# Side-chain replacements in a minibinder against a Methanobacteriales NUDIX hydrolase

A phenylalanine on a target helix, beside a stretch of largely nonpolar strands, was the most distinctive residue of this site on a NUDIX hydrolase from Methanobacteriales. The binder was a two-helix protein of 63 residues. All structures and binding outcomes described here were computed, and none was measured.

Target sequence: MINNVFGLAVRVLLSDEEGKILILKRSTHSKTNPGKWELPGGKVDQGESFDQALIREVFEETKLKIYLEHVVGVSEQNLHLIRAVHIIMSGKVMDGELNLSKEHEGYAWVYFENLPEYPLADWLEYFVNQQMQLIKQEQAENNDNPSSKSIEPWLNSLKDSLDKFRKN

Starting binder: MLSEEEKKILAKAKIIYPSLERSIRILEEVKKQNPPRAEDIQRVIRQAEKDLAMAEDIIAQFQ

Predicted complex (target, then binder):
């Protein structure tokens, strides 16, 4: 049967206290994107909400307990007969010490703007490139040199940022 | 006229708005083509729409 079939995955931009994002290196024996770096998360099982699936997957992959904040965006991956969509949320570590499952061979905590230095999975590369274009356009318009590391639109929601501003 | 903190919030809103607008359009399409997941996808769309509306308000207020 030749039909487009959606693959649906949930992913987290999981940040630490410094604003660095966790990326995981796929096993070099993986059938897809071997040895490429990706965000924690995976496919959604039947009978789970997106939040439940993502929190479960992150714990299985890393032993980290997380809480989710908001939707950051989506990325698409067009395979010949399958259209895969990755829903990307932001999140924070609540508890635990990182301990990888066997599905991943390494991890790194990196600033978002440094992600292009890594060989990323195709769907993540596409997403990062689009986000970086938006960031670079905004920085050029504001000529803001010292704040390039501190613009982290996916790490804090607009509501949280605005609330911090209003309390001053 | 704008404080440094106001400039940062405005810059964040200007980055988030087009990113979320595009993401919502994709999610609406996915929802139509995936009826079993439509309620879950709609929940994600509603979250994104709240942030989009806030970004729009910030841009309108701060230039």
């Amino acid at each position: 049967m030749i039909n487009n079939v959606f693959g649906l995955a949930v992913r987290v931009l999981l940040s630490d206290e410094e604003g660095k994002i966790l990326i995981l290196k796929r096993s070099t024996h993986s059938k897809t994107n071997p040895g490429k770096w990706e965000l924690p998360g995976g496919k959604v099982d039947q009978g789970e909400s997106f939040d439940q699936a993502l929190i479960r997957e992150v714990f299985e992959e890393t032993k980290l307990k997380i809480y989710l904040e908001h939707v950051v965006g989506v990325s698409e991956q067009n395979l010949h007969l399958i259209r895969a969509v990755h829903i990307i949320m932001s999140g924070k570590v609540m508890d635990g010490e990182l301990n990888l499952s066997k599905e991943h061979e390494g991890y790194a905590w990196v600033y978002f703007e440094n992600l292009p230095e890594y060989p990323l999975a195709d769907w993540l590369e596409y997403f990062v490139n689009q986000q970086m274009q938006l960031i670079k356009q905004e920085q050029a318009e504001n000529n803001d040199n010292p704040s390039s590391k501190s613009i982290e639109p996916w790490l804090n929601s607009l509501k949280d940022s605005l609330d911090k501003f209003r309390k001053n | 006229m704008l404080s440094e903190e106001e400039k940062k919030i405005l810059a964040k809103a200007k980055i988030i708005y087009p990113s979320l607008e595009r993401s919502i359009r994709i999610l609406e399409e996915v929802k139509k083509q995936n009826p079993p997941r439509a309620e879950d996808i709609q929940r994600v769309i509603r979250q994104a729409e709240k942030d989009l509306a806030m970004a729009e308000d910030i841009i309108a207020q701060f230039q």

In the starting model, binder helix 1 ran from the target's C-terminal region (Leu158, Phe165), past Leu134 and Glu138, to the strands bearing Val74, Val85 and Phe6. Helix 2 returned across target Phe50 and Val71 to Leu158. Each design applied replacements to the best binder so far, termed the incumbent.

## The Leu134 helix and the Phe50 patch

The first design, Ile15→Tyr + Arg22→Lys, reduced predicted binding. Tyr15 retained the packing against target Leu134, Ile135 and Pro153 and added a hydrogen bond to Gln131, but lost Glu138, while binder Pro18 left target Leu134. Lys22 preserved the hydrogen bond to target Tyr126. The larger ring may have disturbed local packing, although its effect was not isolated.

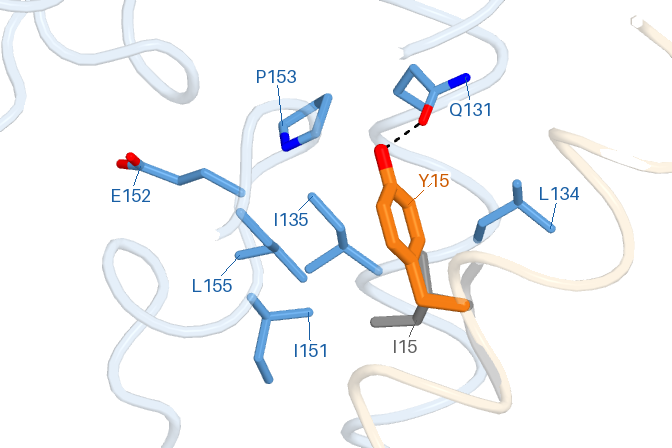
Ile15→Tyr near target Gln131, Leu134, Ile135 and Pro153, with the old side chain gray, the new one orange and target residues blue. Throughout, dashed lines are the polar contacts of just the one model drawn; the text counts only contacts that most of the models share.

Ile41→Lys + Met54→Gln was predicted to be severely damaging. Ile41 had rested against target Phe50, and Met54 against Leu158 and Lys159; the variant could not be placed reliably. Both replacements put polar groups at mainly nonpolar contacts, where shedding water would probably be costly.

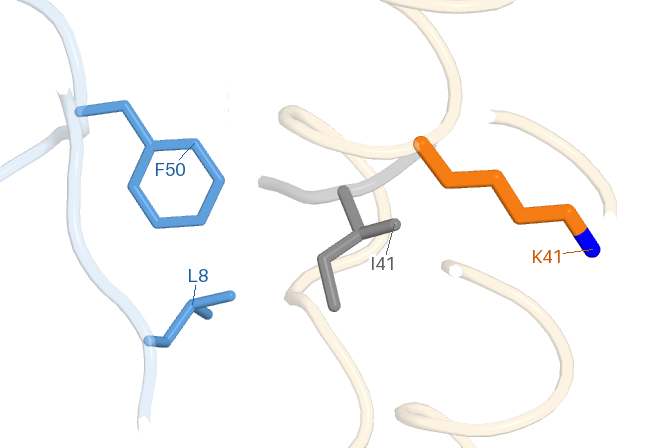
Ile41→Lys, superimposed on the earlier pose, with target Leu8 and Phe50.

Lys14→Arg + Arg37→Phe + Met54→Thr improved predicted binding, and this design became the incumbent. Arg37 had touched target Phe50 and hydrogen-bonded to the backbone of Asp45 and Glu48. Phe37 exchanged those bonds for broad packing across target Leu8, Val44, Asp45, Gln46 and Phe50, while binder Pro36 and Asp40 gained contacts with target Gln46 and Ser49. Arg14 added a hydrogen bond to target Asn142, and Thr54 kept only Leu158. Burial of the ring was a plausible source of the gain, but the credit could not be divided.

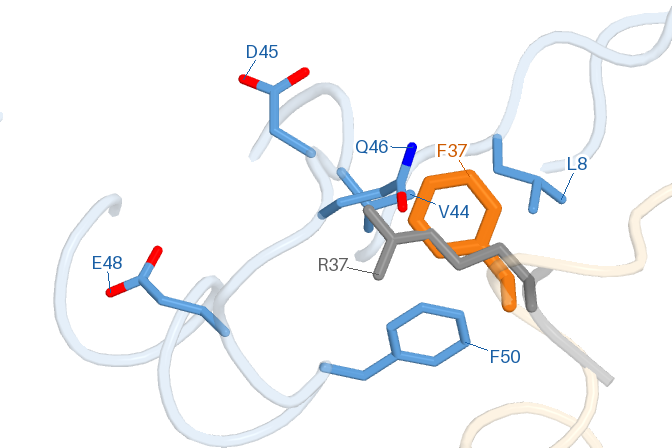
Arg37→Phe among target Leu8, Val44, Asp45, Gln46, Glu48 and Phe50.

Arg14→Asn + Pro18→Asp + Phe37→Ala was disfavored by the calculation. Ala37 merely grazed target Leu8, and the neighboring contacts with Gln46 and Ser49 disappeared. Asn14 lost the bond to target Asn142, and Asp18 brought a negative charge near target Glu138. Lost packing and repulsion could both have contributed.

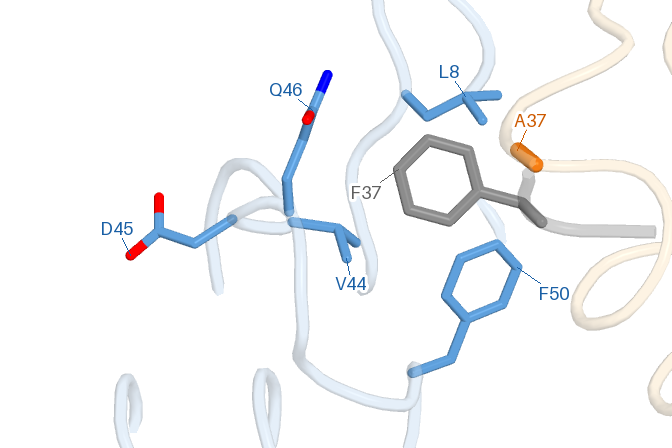
Phe37→Ala with target Leu8, Val44, Asp45, Gln46 and Phe50.

With Ala13→Val + Leu27→Glu + Ile41→Phe, predicted binding was greatly reduced, and no dependable pose emerged. Leu27 had covered target Val74 and Ile87, a poor environment for a carboxylate. The other replacements added bulk against target Leu158 and Phe50, where room may have been limited.

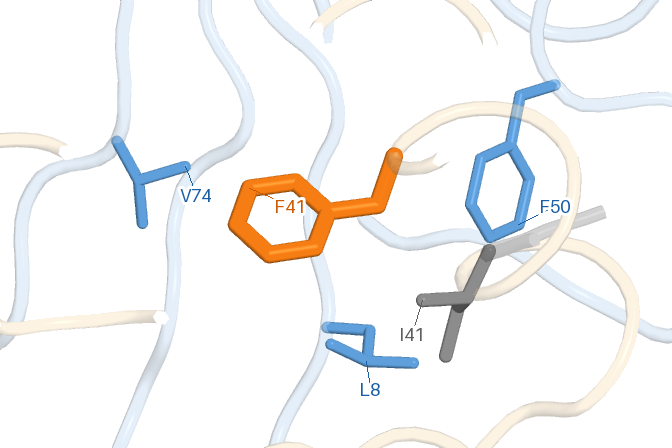
Ile41→Phe, laid onto the earlier pose, with target Leu8, Phe50 and Val74.

## The binder's turn and the Phe6 strand

Asn34→Leu + Pro36→Gly left predicted binding essentially unchanged, so the incumbent stayed. Leu34 packed against target Phe6 and Leu8, where asparagine had only brushed Phe6, but Gly36 gave up most of the contact with target Gln46. These changes may have offset each other.

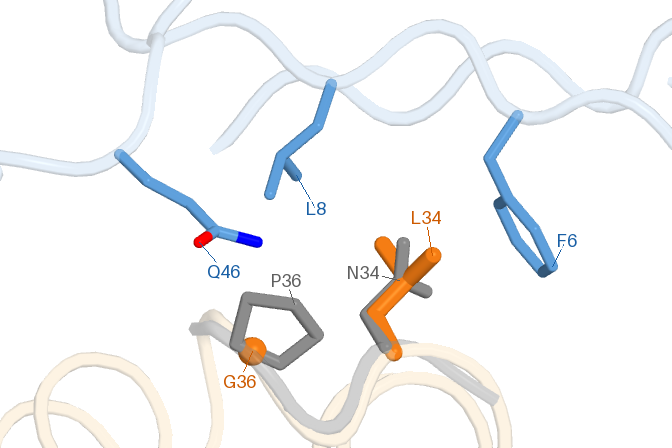
Asn34→Leu + Pro36→Gly beside target Phe6, Leu8 and Gln46.

Asn34→Trp + Phe37→Val + Ile41→Val was strongly disfavored by the calculation. Trp34 reached target Phe6 and Leu8, and Val41 still met Phe50, but Val37 retained only Leu8 from the patch the ring had covered. Far away, binder Lys12 also lost contacts. Extra bulk in the turn apparently could not compensate for smaller side chains on helix 2.

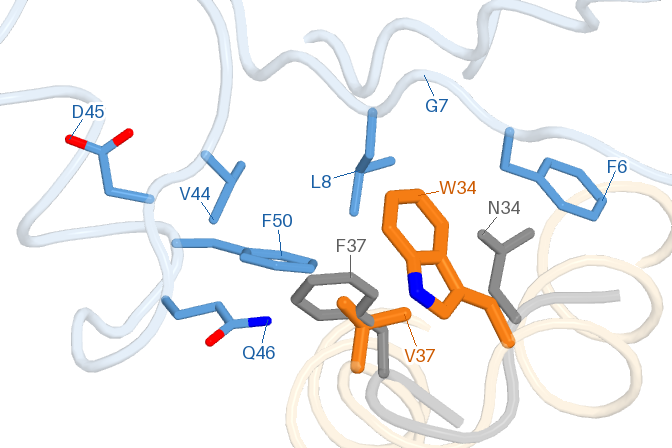
Phe37→Val + Asn34→Trp with target Phe6, Leu8, Val44 and Phe50.

## The C-terminal region and the central strands

Lys12→Gln + Leu20→Thr was predicted to be damaging. Gln12 kept target Leu158 and the bond to the Asn156 backbone, but lost Pro153 and the bond to Ser161. Thr20 gave up leucine's light contact with target Val71 and Val72. Lysine's reach, leucine's nonpolar bulk or both may have mattered.

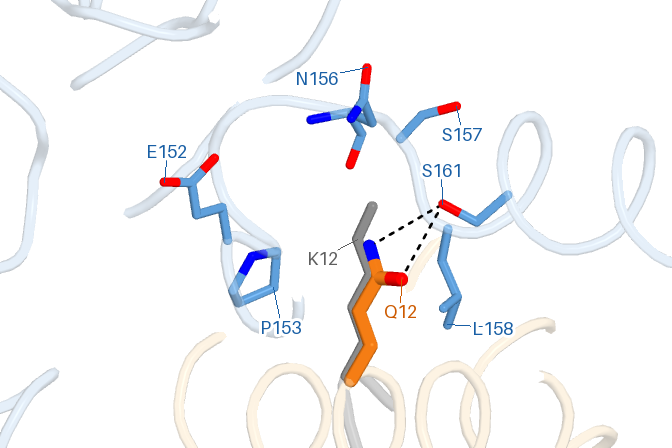
Lys12→Gln near target Pro153, Asn156, Leu158 and Ser161.

Ala55→Met + Ile58→Leu sharply reduced predicted binding. Met55 settled against target Leu158, which alanine had scarcely reached, while position 58 moved from Leu158 and Leu162 to Leu162 and Phe165. Binder Ile9 lost target Phe165, and binder Lys12 lost Pro153 and Ser161. Although both replacements were hydrophobic, they may have rearranged this region at the expense of helix 1.

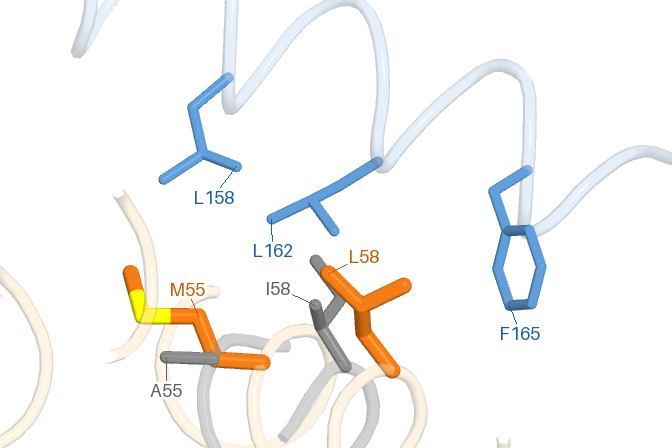
Ile58→Leu + Ala55→Met with target Leu158, Leu162 and Phe165.

Ser23→Trp + Asn34→Tyr + Pro36→Tyr was predicted to be highly damaging. Trp23 kept serine's contacts with target Gly73 and Val74 and added Trp154 and Leu155, and both tyrosines hydrogen-bonded to the target backbone. However, the pose shifted, and binder Ile9, Lys12 and Arg14 lost packing. The rings probably gained their local contacts by displacing the binder as a whole.

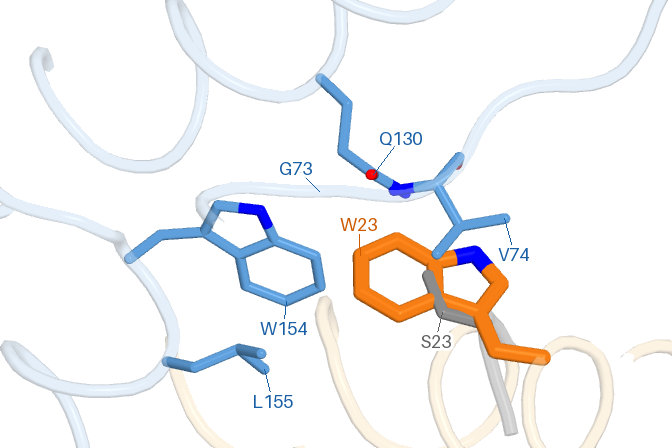
Ser23→Trp with target Gly73, Val74, Gln130, Trp154 and Leu155.

For Ile9→Val + Ile26→Asn + Ile41→Thr, predicted binding was again much reduced. Val9 no longer reached target Phe165, Asn26 kept Val74 but lost Glu76, and Thr41 hardly met Phe50. The salt bridge from binder Glu29 to target Arg83 also disappeared. Each replacement removed nonpolar surface, a likely cost.

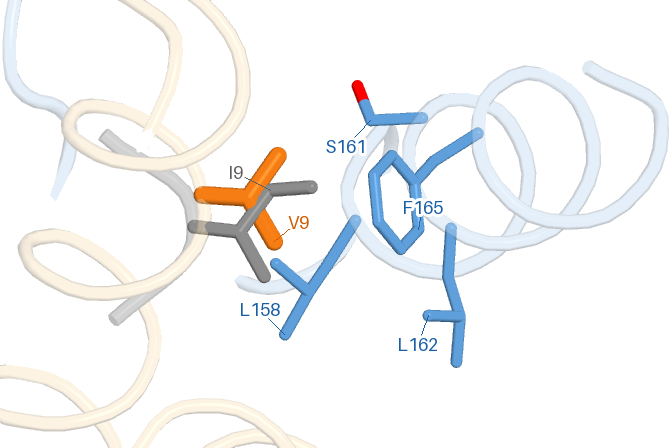
Ile9→Val beside target Leu158, Ser161, Leu162 and Phe165.

Ile9→Val + Ile16→Val + Glu29→Arg was predicted to be tolerated, but was not carried forward. Val9 again lost target Phe165, and Val16 kept Pro153 while trading Leu158 for Trp154 and Leu155. Glu29 had paired with target Arg83 while lying near Glu76; Arg29 reversed that attraction and repulsion. Since Val9 was accommodated here, the preceding loss more likely arose at position 26 or 41.

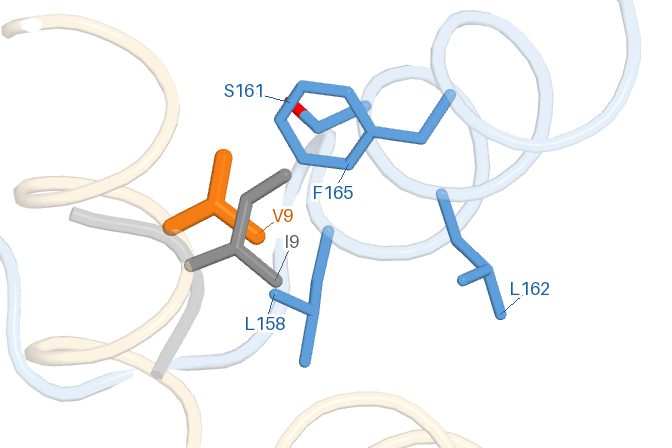
Ile9→Val in this design, with target Leu158, Ser161, Leu162 and Phe165.

Ile16→Leu + Arg22→Trp + Glu29→Leu was heavily disfavored by the calculation, which found no trustworthy pose. Ile16 had lain against target Pro153 and Leu158, Arg22 had hydrogen-bonded to Tyr126 and Gln130, and Glu29 had paired with Arg83. Removing the charged side chains may have deprived those polar target residues of partners, but the cause remained unresolved.

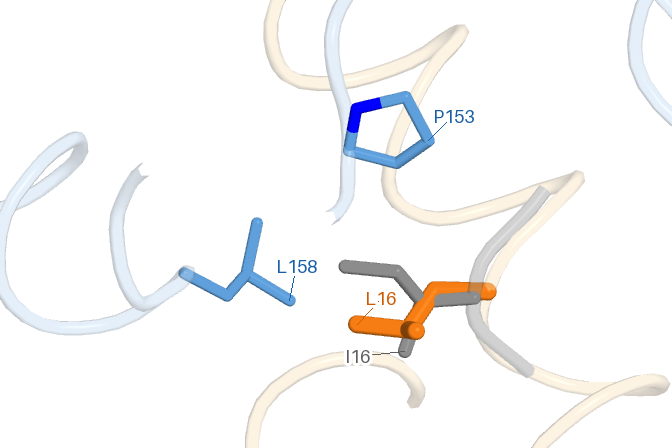
Ile16→Leu, superimposed on the earlier pose, with target Pro153 and Leu158.

## The strand surface and its flanks

Leu20→Tyr + Phe62→Glu greatly reduced predicted binding and left the placement uncertain. Leu20 had only skimmed target Val71 and Val72, and Phe62 target Leu162, so the contacts explained little. These hydrophobic residues may instead have supported the binder's own fold.

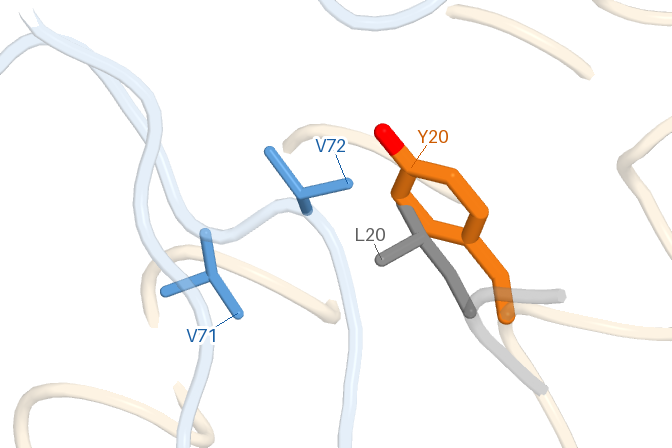
Leu20→Tyr, laid onto the earlier pose, with target Val71 and Val72.

Val30→Tyr + Phe37→Gln was disfavored by the calculation. Tyr30 kept target Phe6 and Val85, adding Leu8 and a bond to the Gly7 backbone. Gln37, however, only grazed target Leu8 and Val44, and the contacts with Gln46 and Ser49 vanished, as they had with alanine. The recurrence suggested that the ring at position 37 helped seat its neighbors.

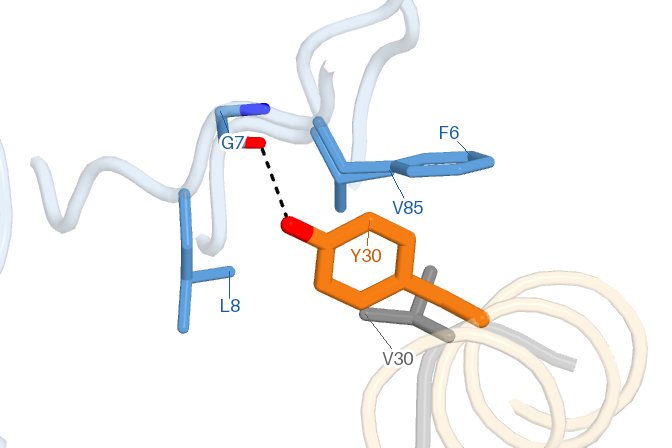
Val30→Tyr among target Phe6, Gly7, Leu8 and Val85.

Leu27→Lys + Gln33→Arg + Ile41→His was predicted to be very damaging, and no reliable complex was obtained. Leu27 had contacted target Val74 and Ile87, Gln33 target Phe6, and Ile41 target Phe50. Designs with either charge at position 27 had now fared poorly, consistent with a nonpolar requirement, although both also replaced Ile41.

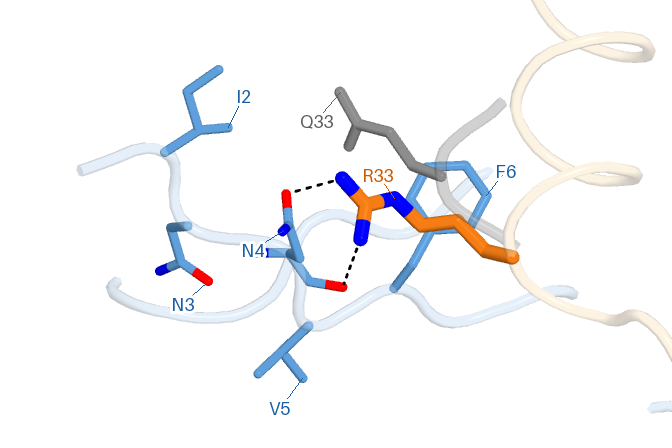
Gln33→Arg, superimposed on the earlier pose, with target Ile2 through Phe6.

With Ile9→Tyr + Arg14→Leu, predicted binding was steeply reduced and the binder could not be positioned with confidence. Tyrosine may have been too large for isoleucine's place against target Ser161 and Phe165. Leucine could supply neither arginine's bond to target Asn142 nor its positive charge beside Glu138.

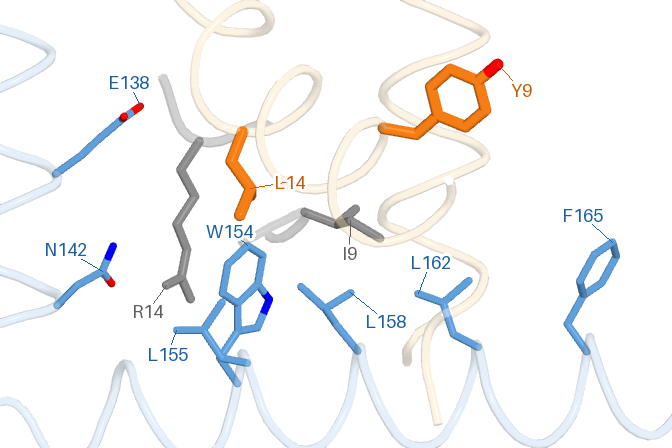
Arg14→Leu + Ile9→Tyr with target Glu138, Asn142, Leu158, Leu162 and Phe165.

Ser19→Thr + Asp51→Ile was predicted to be advantageous, and both replacements entered the incumbent. Thr19 preserved the hydrogen bond to target Gln131 while adding a methyl group. Ile51 packed against target His70, whereas aspartate had made only glancing contact with His70, Val71 and Leu158. Either modest increase in nonpolar surface could have outweighed the lost contact between binder Lys12 and target Leu158.

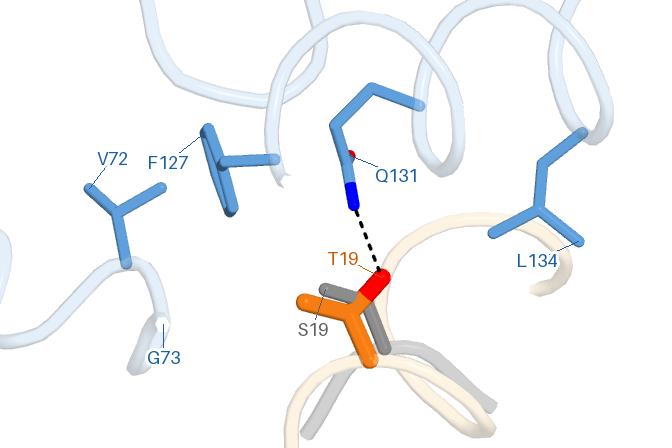
Ser19→Thr near target Val72, Gly73, Phe127, Gln131 and Leu134.

Leu20→Ala + Val30→Ala greatly reduced predicted binding relative to the new incumbent. Ala30 kept target Phe6 but lost Val85, and Ala20 no longer brushed the strand at Val71 to Gly73. Binder Ala11, Lys12 and Ala13 also lost contacts, suggesting that the truncations unsettled helix 1 more widely.

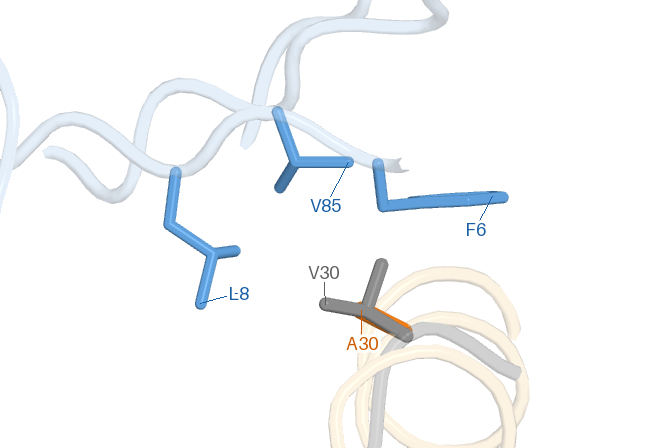
Val30→Ala with target Phe6, Leu8 and Val85.

## The interface as a whole

The best design carried Lys14→Arg + Ser19→Thr + Arg37→Phe + Asp51→Ile + Met54→Thr. Its predicted binding was greatly improved over the start, and its interface was modelled with confidence.

Final binder: MLSEEEKKILAKARIIYPTLERSIRILEEVKKQNPPFAEDIQRVIRQAEKILATAEDIIAQFQ

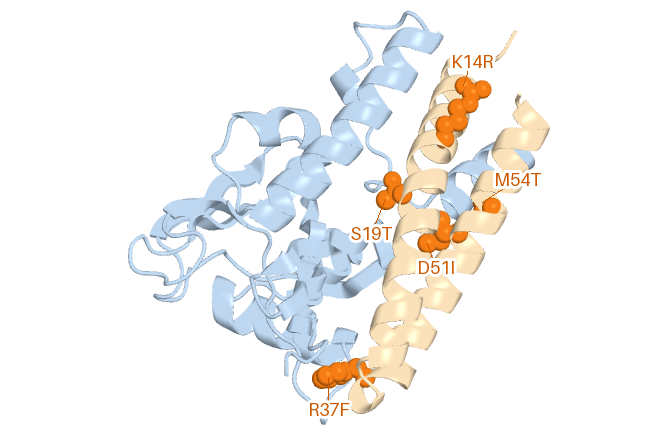
The final complex, with the target pale blue, the binder pale orange and side chains that differ from the start as orange spheres.

The predictions favored a long hydrophobic face, although every positional preference was inferred from combined replacements. At target Phe50, they favored an aromatic ring at binder position 37 together with isoleucine at 41. Binder Ile26, Leu27 and Val30 supplied aliphatic cover for the strands, and Ile51 met target His70. Binder Ile9, Ile15, Ile16 and Ile58 fitted the target's Leu134 helix and C-terminal region. Binder Leu20 appeared worth keeping despite its slight contact.

The favored polar groups had specific partners: binder Arg14 with target Glu138 and Glu141, Arg22 with target Gln130, and the small hydroxyl residues Thr19 and Ser23 with target Gln131 and the Val74 backbone. The calculations disfavored designs that put charge at binder position 27 or 41, removed the ring at 37, trimmed 20 and 30 to alanine, or introduced large aromatics at 9, 15, 20 or 23. They favored added packing that left the binder's overall placement intact.